# Reading a nanobody interface on the PLEKHO1 PH domain

The target is the PH domain of bovine pleckstrin homology domain-containing family O member 1 (PLEKHO1).

Target sequence: PPEKVGWVRKFCGKGIFREIWKNRYVVLKGDQLYISEKEVKDEKNIQEVFDLSDYEKCEELRKSKSRSKKNHSKFTLAHSKQPGNTAPNLIFLAVSPEEKESWINALNSAIT

Starting nanobody (VHH): EVQLVESGGGLVQAGGSLRLSCVASGINFSISWLAWYRQPPGNERDWVATIVDKYPYYADSVKGRFTVSRDNAKNTLYLQMNSLEPEDTATYYCWDMDTDIWGQGTLVTVSS

Predicted complex (target, then binder):
Amino acid sequence: PPEKVGWVRKFCGKGIFREIWKNRYVVLKGDQLYISEKEVKDEKNIQEVFDLSDYEKCEELRKSKSRSKKNHSKFTLAHSKQPGNTAPNLIFLAVSPEEKESWINALNSAIT
Amino acid sequence: EVQLVESGGGLVQAGGSLRLSCVASGINFSISWLAWYRQPPGNERDWVATIVDKYPYYADSVKGRFTVSRDNAKNTLYLQMNSLEPEDTATYYCWDMDTDIWGQGTLVTVSS
């Protein structure tokens, strides 16, 4: 069984007028992070797979100019600085500040 | 124009129940991530519950006592609050994460 599952918004780049955030279902199982557009019931819905060995830490947004409550739910999975690592940093919005902390704890535990 | 209007607040004795409503307009209600926050007197707004599609999420302090739900046909978010405690006294706000818009709030007072 997976260690943690749930919905997040994933940062997908900047559009012309605003940042692009998309709904993603995330499954943490072992050292693999599975991201899909729909709740995963089979592998056909999996959009991306990330190996946590490519990542060094998961952390919350350190400082923000905005007072929006969105910032209390933001977290980043940071790629390791090993030579040859092409994994991108991943930026997410959790459903709540408490869920953000839960994701941070689970991901950091899985990295170690 | 996005509008969120809360109602259903009031004075209730400890152990009692209330049901809050938030009527939304100007958003794509069925796909929005909608949340309840509350602001106790003299404190900051704290997260209470979020619903994503059919998936509710709750702060630990309200689990088992509060139920968040939504009626897409009525564009309405609900918060059923049972077993109310004086510590639940707060102004309750509806929040749409996508637009970062808040309602005006509805006051809940729980007397001992």

Numbering runs sequentially along each chain, without an antibody scheme. The target site includes a largely nonpolar patch formed by Val5, Gly6, Trp7, Val8, Leu93 and Val95. Around it lie positively charged Arg9, Lys69 and Lys70, and negatively charged Glu39, Glu98 and Glu99.

Every structure and binding outcome here is computed, and none is measured. Each candidate is made from the incumbent, the best design so far.

## CDR3 and the basic residues

Binder Met97, in CDR3, rests against target Lys70 and Val95, and its backbone hydrogen-bonds to Lys70. Is binding tighter or looser after M97F?

Prediction: Tighter, and M97F joins the incumbent. Phe97 keeps both interactions with Lys70 and trades Val95 for target Leu93, while binder Tyr57 gains a hydrogen bond to the target's Trp7 backbone. A flat, nonpolar ring probably suits the space between the leucine and the lysine's hydrocarbon stem.

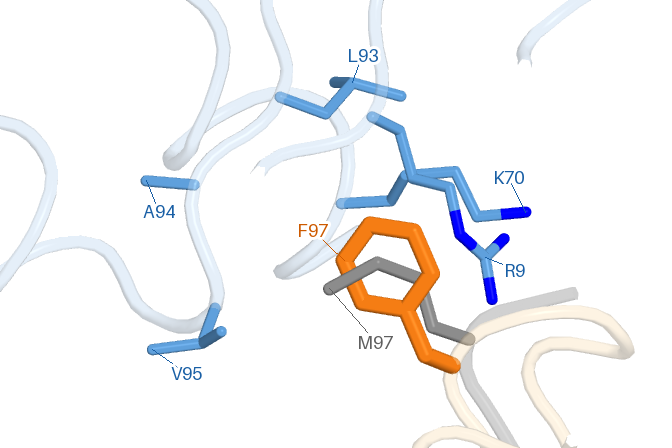
M97F near target Arg9, Lys70, Leu93 and Val95, with the old side chain gray, the new one orange and target residues blue. Each close-up shows one of several predicted models, with close polar atoms joined by dashes; a bond that most other predictions lack is treated as absent in the text.

Next door, binder Asp98 forms a salt bridge with target Arg9. Does D98N hurt binding?

Prediction: Yes, badly. Asn98 still touches Arg9 and hydrogen-bonds to it, which suggests that a neutral amide cannot replace the attraction between opposite charges.

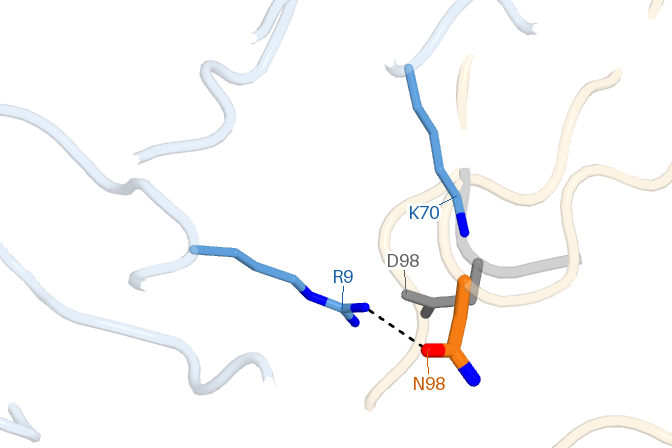
D98N beside target Arg9 and Lys70.

## CDR2, CDR3 and the nonpolar patch

Binder Val52, in CDR2, lies against target Trp7. Is V52L an upgrade?

Prediction: No, a large downgrade. Leu52 still meets Trp7, but binder Tyr57 loses its hydrogen bond to that residue's backbone. The longer side chain may push the loop out of position.

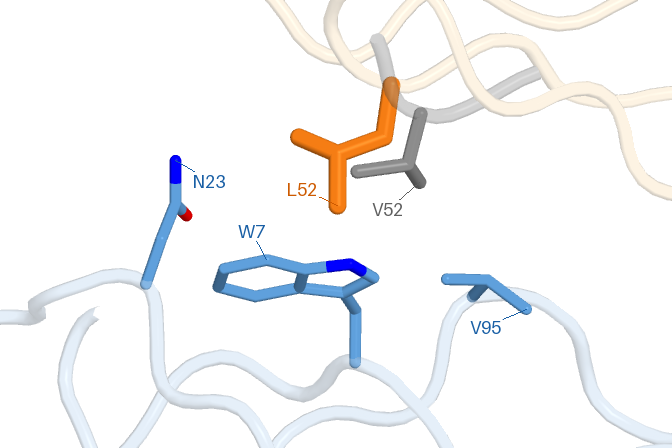
V52L near target Trp7, Asn23 and Val95.

Binder Thr50, also in CDR2, sits against target Val95. Does T50F enhance affinity over the incumbent?

Prediction: No, affinity is greatly diminished. The nanobody cannot be placed reliably, so there are no new contacts to read. A phenyl ring is probably too bulky for threonine's place.

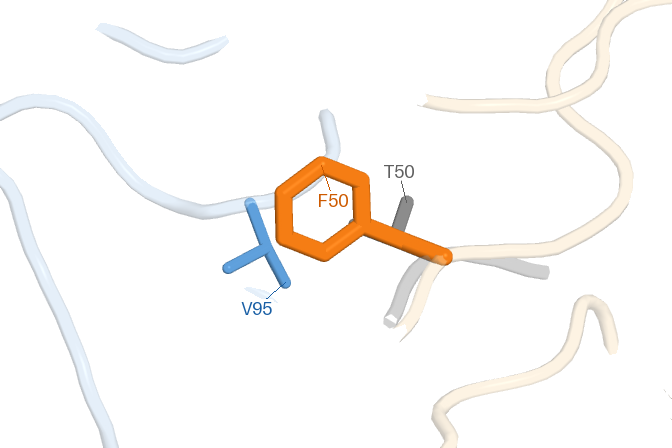
T50F beside target Val95.

Binder Phe97 lies against target Lys70 and Leu93. What happens to binding with F97H?

Prediction: Binding decreases. His97 keeps Leu93 and hydrogen-bonds to target Arg9 and the Ala94 backbone, but lets go of Lys70. These polar bonds apparently do not make up for the lost nonpolar ring.

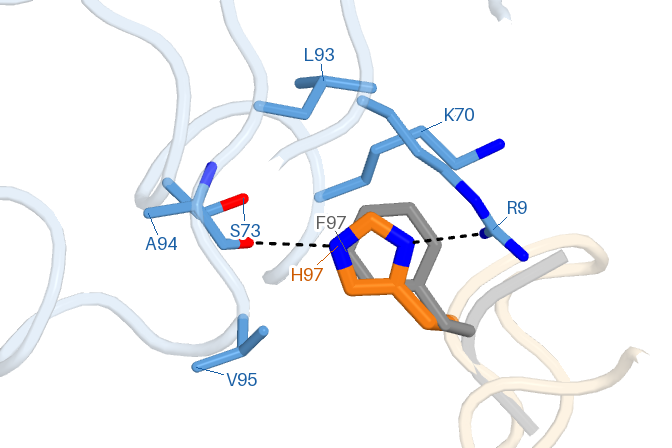
F97H among target Arg9, Lys70, Leu93 and Ala94.

In the binder's CDR2, Thr50 touches target Val95, while Tyr55 touches target Trp7 and hydrogen-bonds to Glu39. Binder Tyr57 bonds to the Trp7 backbone and contacts target Val95 and Glu99. Tighter or looser after T50S, Y55H and Y57W together?

Prediction: Much looser. No dependable binding arrangement emerges, and the loss cannot be assigned to any one edit.

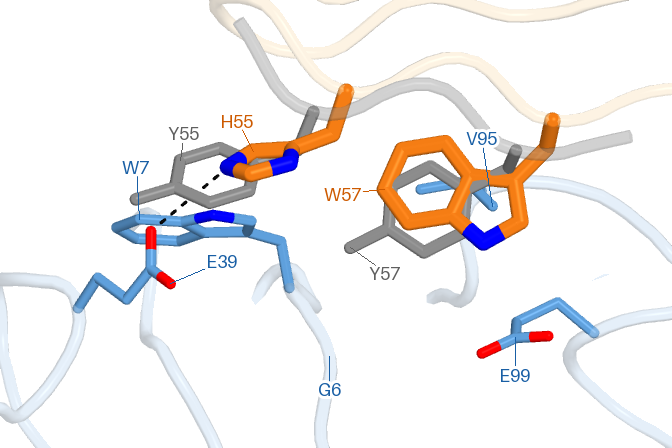
Y57W and Y55H near target Trp7, Glu39, Val95 and Glu99.

Back in CDR3, the ring of Phe97 spans target Lys70 and Leu93. Does F97V hurt binding?

Prediction: Yes, binding suffers. Val97 holds Lys70 but loses Leu93, probably because it is too short. A new salt bridge between binder Glu44 and target Lys69 does not compensate.

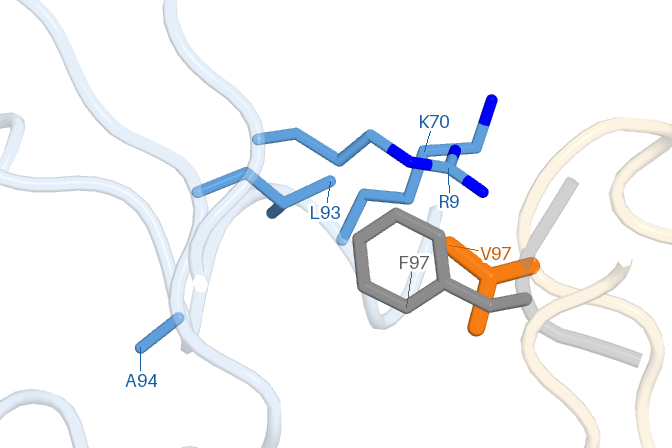
F97V near target Arg9, Lys70, Leu93 and Ala94.

## CDR1 and the loops beside it

Binder Ile31, in CDR1, only grazes target Arg9. Is I31A an upgrade?

Prediction: Yes, and the incumbent now carries I31A with M97F. Ala31 grazes Arg9 just as lightly, so the contacts do not explain the gain.

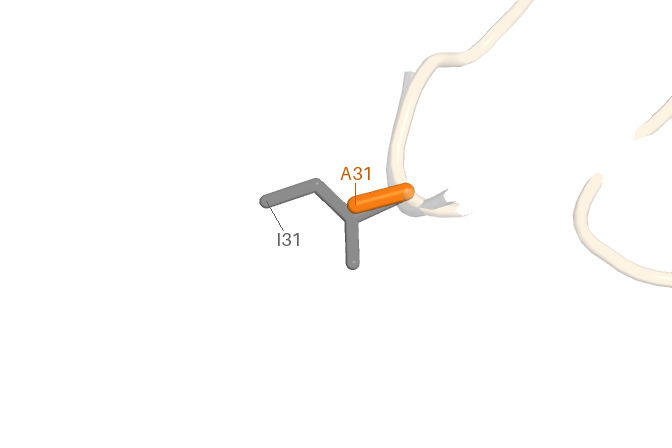
I31A, with no target residue close enough to be drawn.

Binder Tyr57 hydrogen-bonds to the target's Trp7 backbone and leans on Val95. Does Y57S enhance affinity?

Prediction: No, affinity is comparable, and the incumbent stays. Ser57 loses the bond and merely brushes Val95. Binder Asp60 also loses both a backbone hydrogen bond and a like-charge encounter with target Glu98. The tyrosine appears dispensable, or its loss is offset elsewhere.

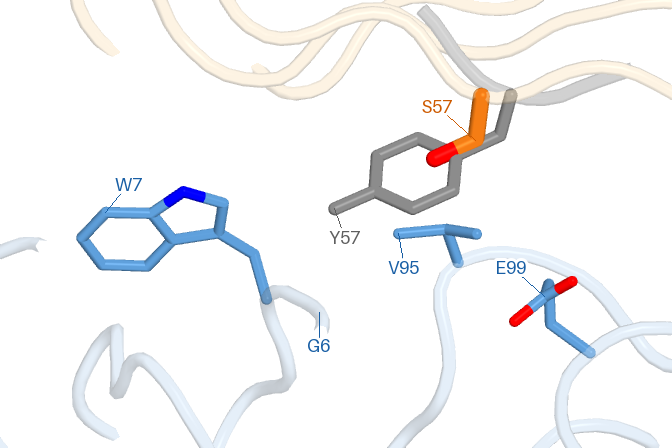
Y57S near target Gly6, Trp7, Val95 and Glu99.

Binder Phe97 presents an aromatic ring to target Lys70 and Leu93. What happens to binding with F97I?

Prediction: Binding decreases. Ile97 reaches both residues, although binder Asp98 loses a backbone hydrogen bond to Lys70. Reaching Leu93 seems insufficient, and a branched chain may fit less well than a flat ring.

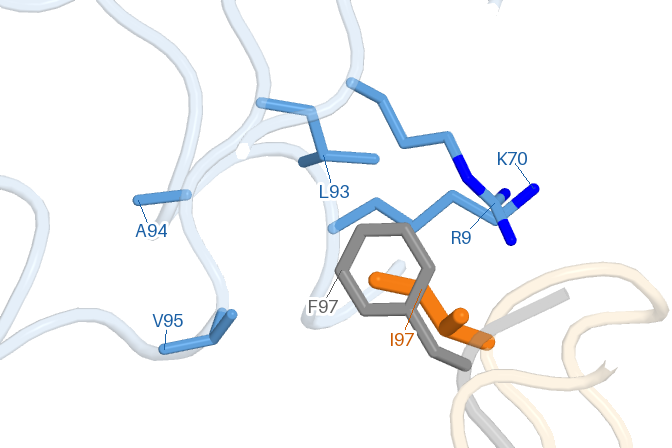
F97I among target Arg9, Lys70, Leu93 and Val95.

## Around target Trp7 and Arg9

Binder Val52 makes a nonpolar contact with target Trp7. Tighter or looser after V52N?

Prediction: Much looser. Asn52 hardly reaches Trp7, and binder Tyr57 again loses its bond to that backbone. Taken with V52L, this suggests the position needs a side chain both compact and nonpolar.

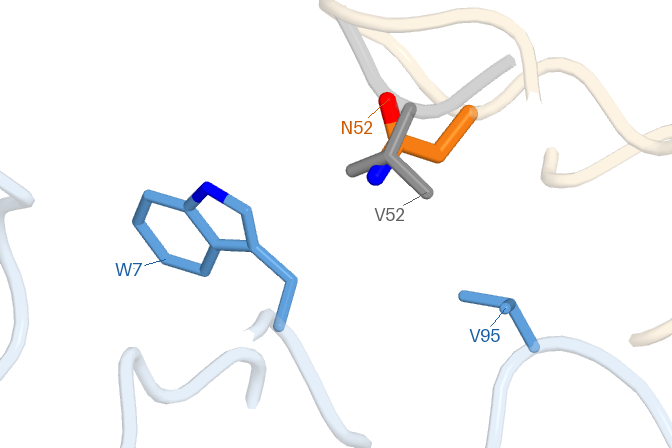
V52N beside target Trp7 and Val95.

Binder Tyr57 touches target Val95 and bonds to the Trp7 backbone. Does removing its hydroxyl with Y57F hurt binding?

Prediction: Yes, badly. Phe57 keeps Val95 but loses the bond, and binder Tyr55 slips off Trp7. Serine loses the same bond without penalty, so that alone is no explanation. Perhaps a bulky ring is costly here when it lacks a polar anchor.

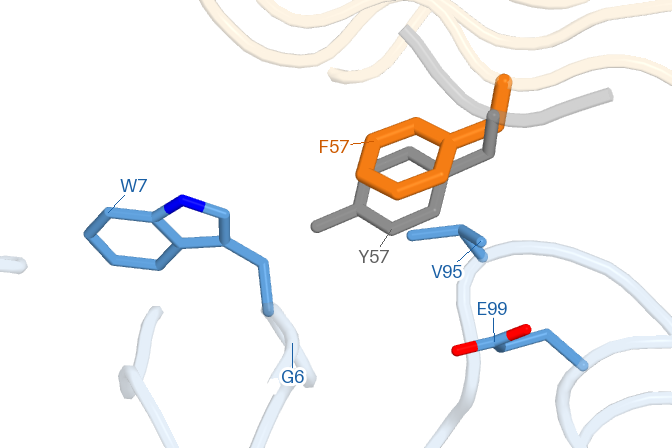
Y57F near target Gly6, Trp7, Val95 and Glu99.

Binder Phe97 still contacts target Lys70 and Leu93. With Ala31 in place, is the reversion F97M an upgrade?

Prediction: No, a downgrade. Met97 keeps Lys70 and swaps Leu93 for target Val95, supporting the idea that the rigid ring fits better than a flexible chain.

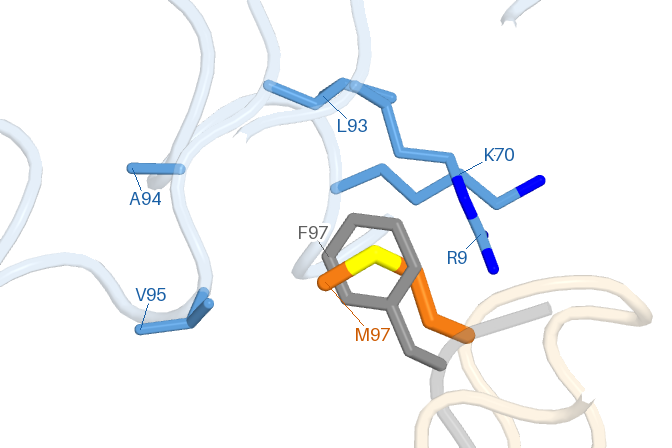
F97M among target Arg9, Lys70, Leu93 and Val95.

Binder Asp98 pairs with target Arg9, and its backbone bonds to Lys70. Does D98Q enhance affinity?

Prediction: No, affinity is greatly diminished. The modelled complex is too uncertain to interpret. Both neutral amides fare poorly here, which points to the importance of the negative charge.

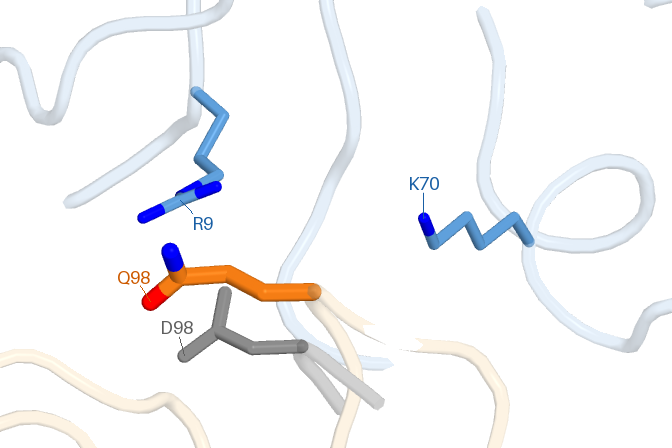
D98Q beside target Arg9 and Lys70.

Binder Trp33, in CDR1, covers target Trp7, Val8, Arg9 and Val95. Binder Tyr57 engages target Trp7 and Val95, and binder Phe97 meets target Lys70 and Leu93. What happens with W33F, Y57E and F97L together?

Prediction: Binding decreases sharply. Phe33 loses Trp7, Glu57 keeps only Val95, and Leu97 keeps only Leu93. Binder Tyr55 also parts from target Glu39. Thinner aromatic packing is a plausible cause, but the edits cannot be judged separately.

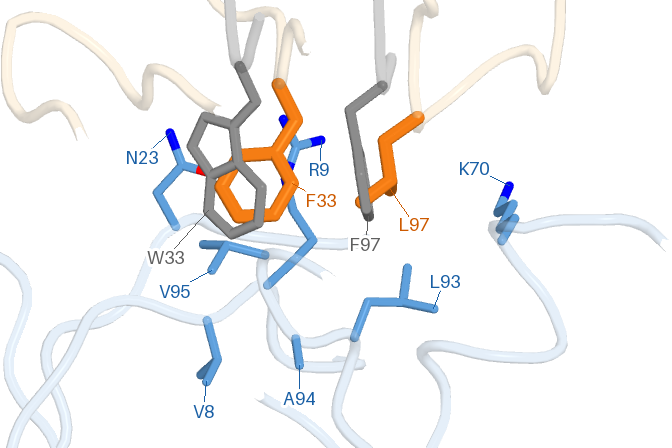
W33F and F97L near target Val8, Arg9, Lys70, Leu93 and Val95.

## The rim of the site

Binder Ala59, in CDR2, skims target Glu98. Tighter or looser after A59L?

Prediction: Looser. Leu59 makes no closer contact, while binder Asp60 loses its backbone bond to Glu98 along with the nearby like charge. Y57S shows those same changes at no cost, so the reason is unclear.

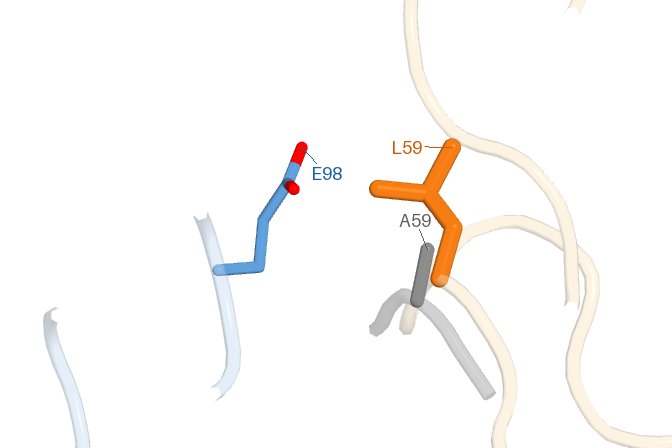
A59L beside target Glu98.

Binder Ala31 grazes target Arg9, binder Tyr55 touches target Trp7 and bonds to Glu39, and binder Tyr57 engages target Trp7 and Val95. Does combining A31E, Y55M and Y57Q hurt binding?

Prediction: No, it helps, and this candidate becomes the incumbent. Met55 gives up Glu39 and lies along target Val5, Gly6 and Trp7. Gln57 makes only light contacts, and Glu31 grazes Arg9 without forming a salt bridge. Binder Trp47 gains a backbone hydrogen bond to target Glu98 as Asp60 loses its bond and like-charge encounter there. Binder Phe97 loses its backbone bond to target Lys70. Methionine's reach along the nonpolar strand may contribute, but no candidate isolates it.

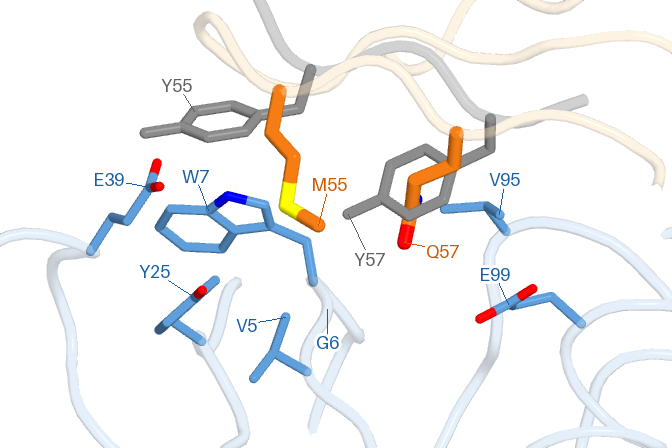
Y55M and Y57Q near target Val5, Gly6, Trp7, Glu39, Val95 and Glu99.

## The whole interface

The best design overall carries I31E, Y55M, Y57Q and M97F relative to the start. It is predicted to bind far better than the starting nanobody, and its interface is modelled with confidence.

Final sequence: EVQLVESGGGLVQAGGSLRLSCVASGINFSESWLAWYRQPPGNERDWVATIVDKMPQYADSVKGRFTVSRDNAKNTLYLQMNSLEPEDTATYYCWDFDTDIWGQGTLVTVSS

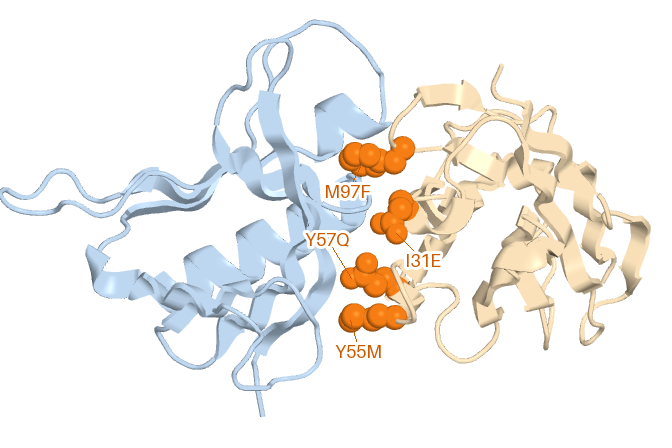
The final complex, with the target pale blue, the binder pale orange and side chains that differ from the start as orange spheres.

The predictions favor a closely fitted nonpolar center with a charge pair beside it. On the binder, that means phenylalanine at 97 against target Lys70, Leu93 and Val95, and aspartate at 98 opposite target Arg9. It also means compact side chains at 50 and 52, with threonine on target Val95 and valine on target Trp7.

Among the binder's other aromatics, Trp33 covers target Trp7 through Arg9, Trp47 lies on target Val95, Ser96 and Glu98, and Tyr37, Trp95 and Trp102 surround target Lys69. None is edited alone, so their value is inferred from contacts. Binder positions 31, 55 and 57 allow more change, with glutamate, methionine and glutamine favored as a set.

The predictions argue against neutral amides at 98, a bulky ring at 50, longer or polar side chains at 52, phenylalanine at 57, leucine at 59, and aliphatic or polar replacements for Phe97.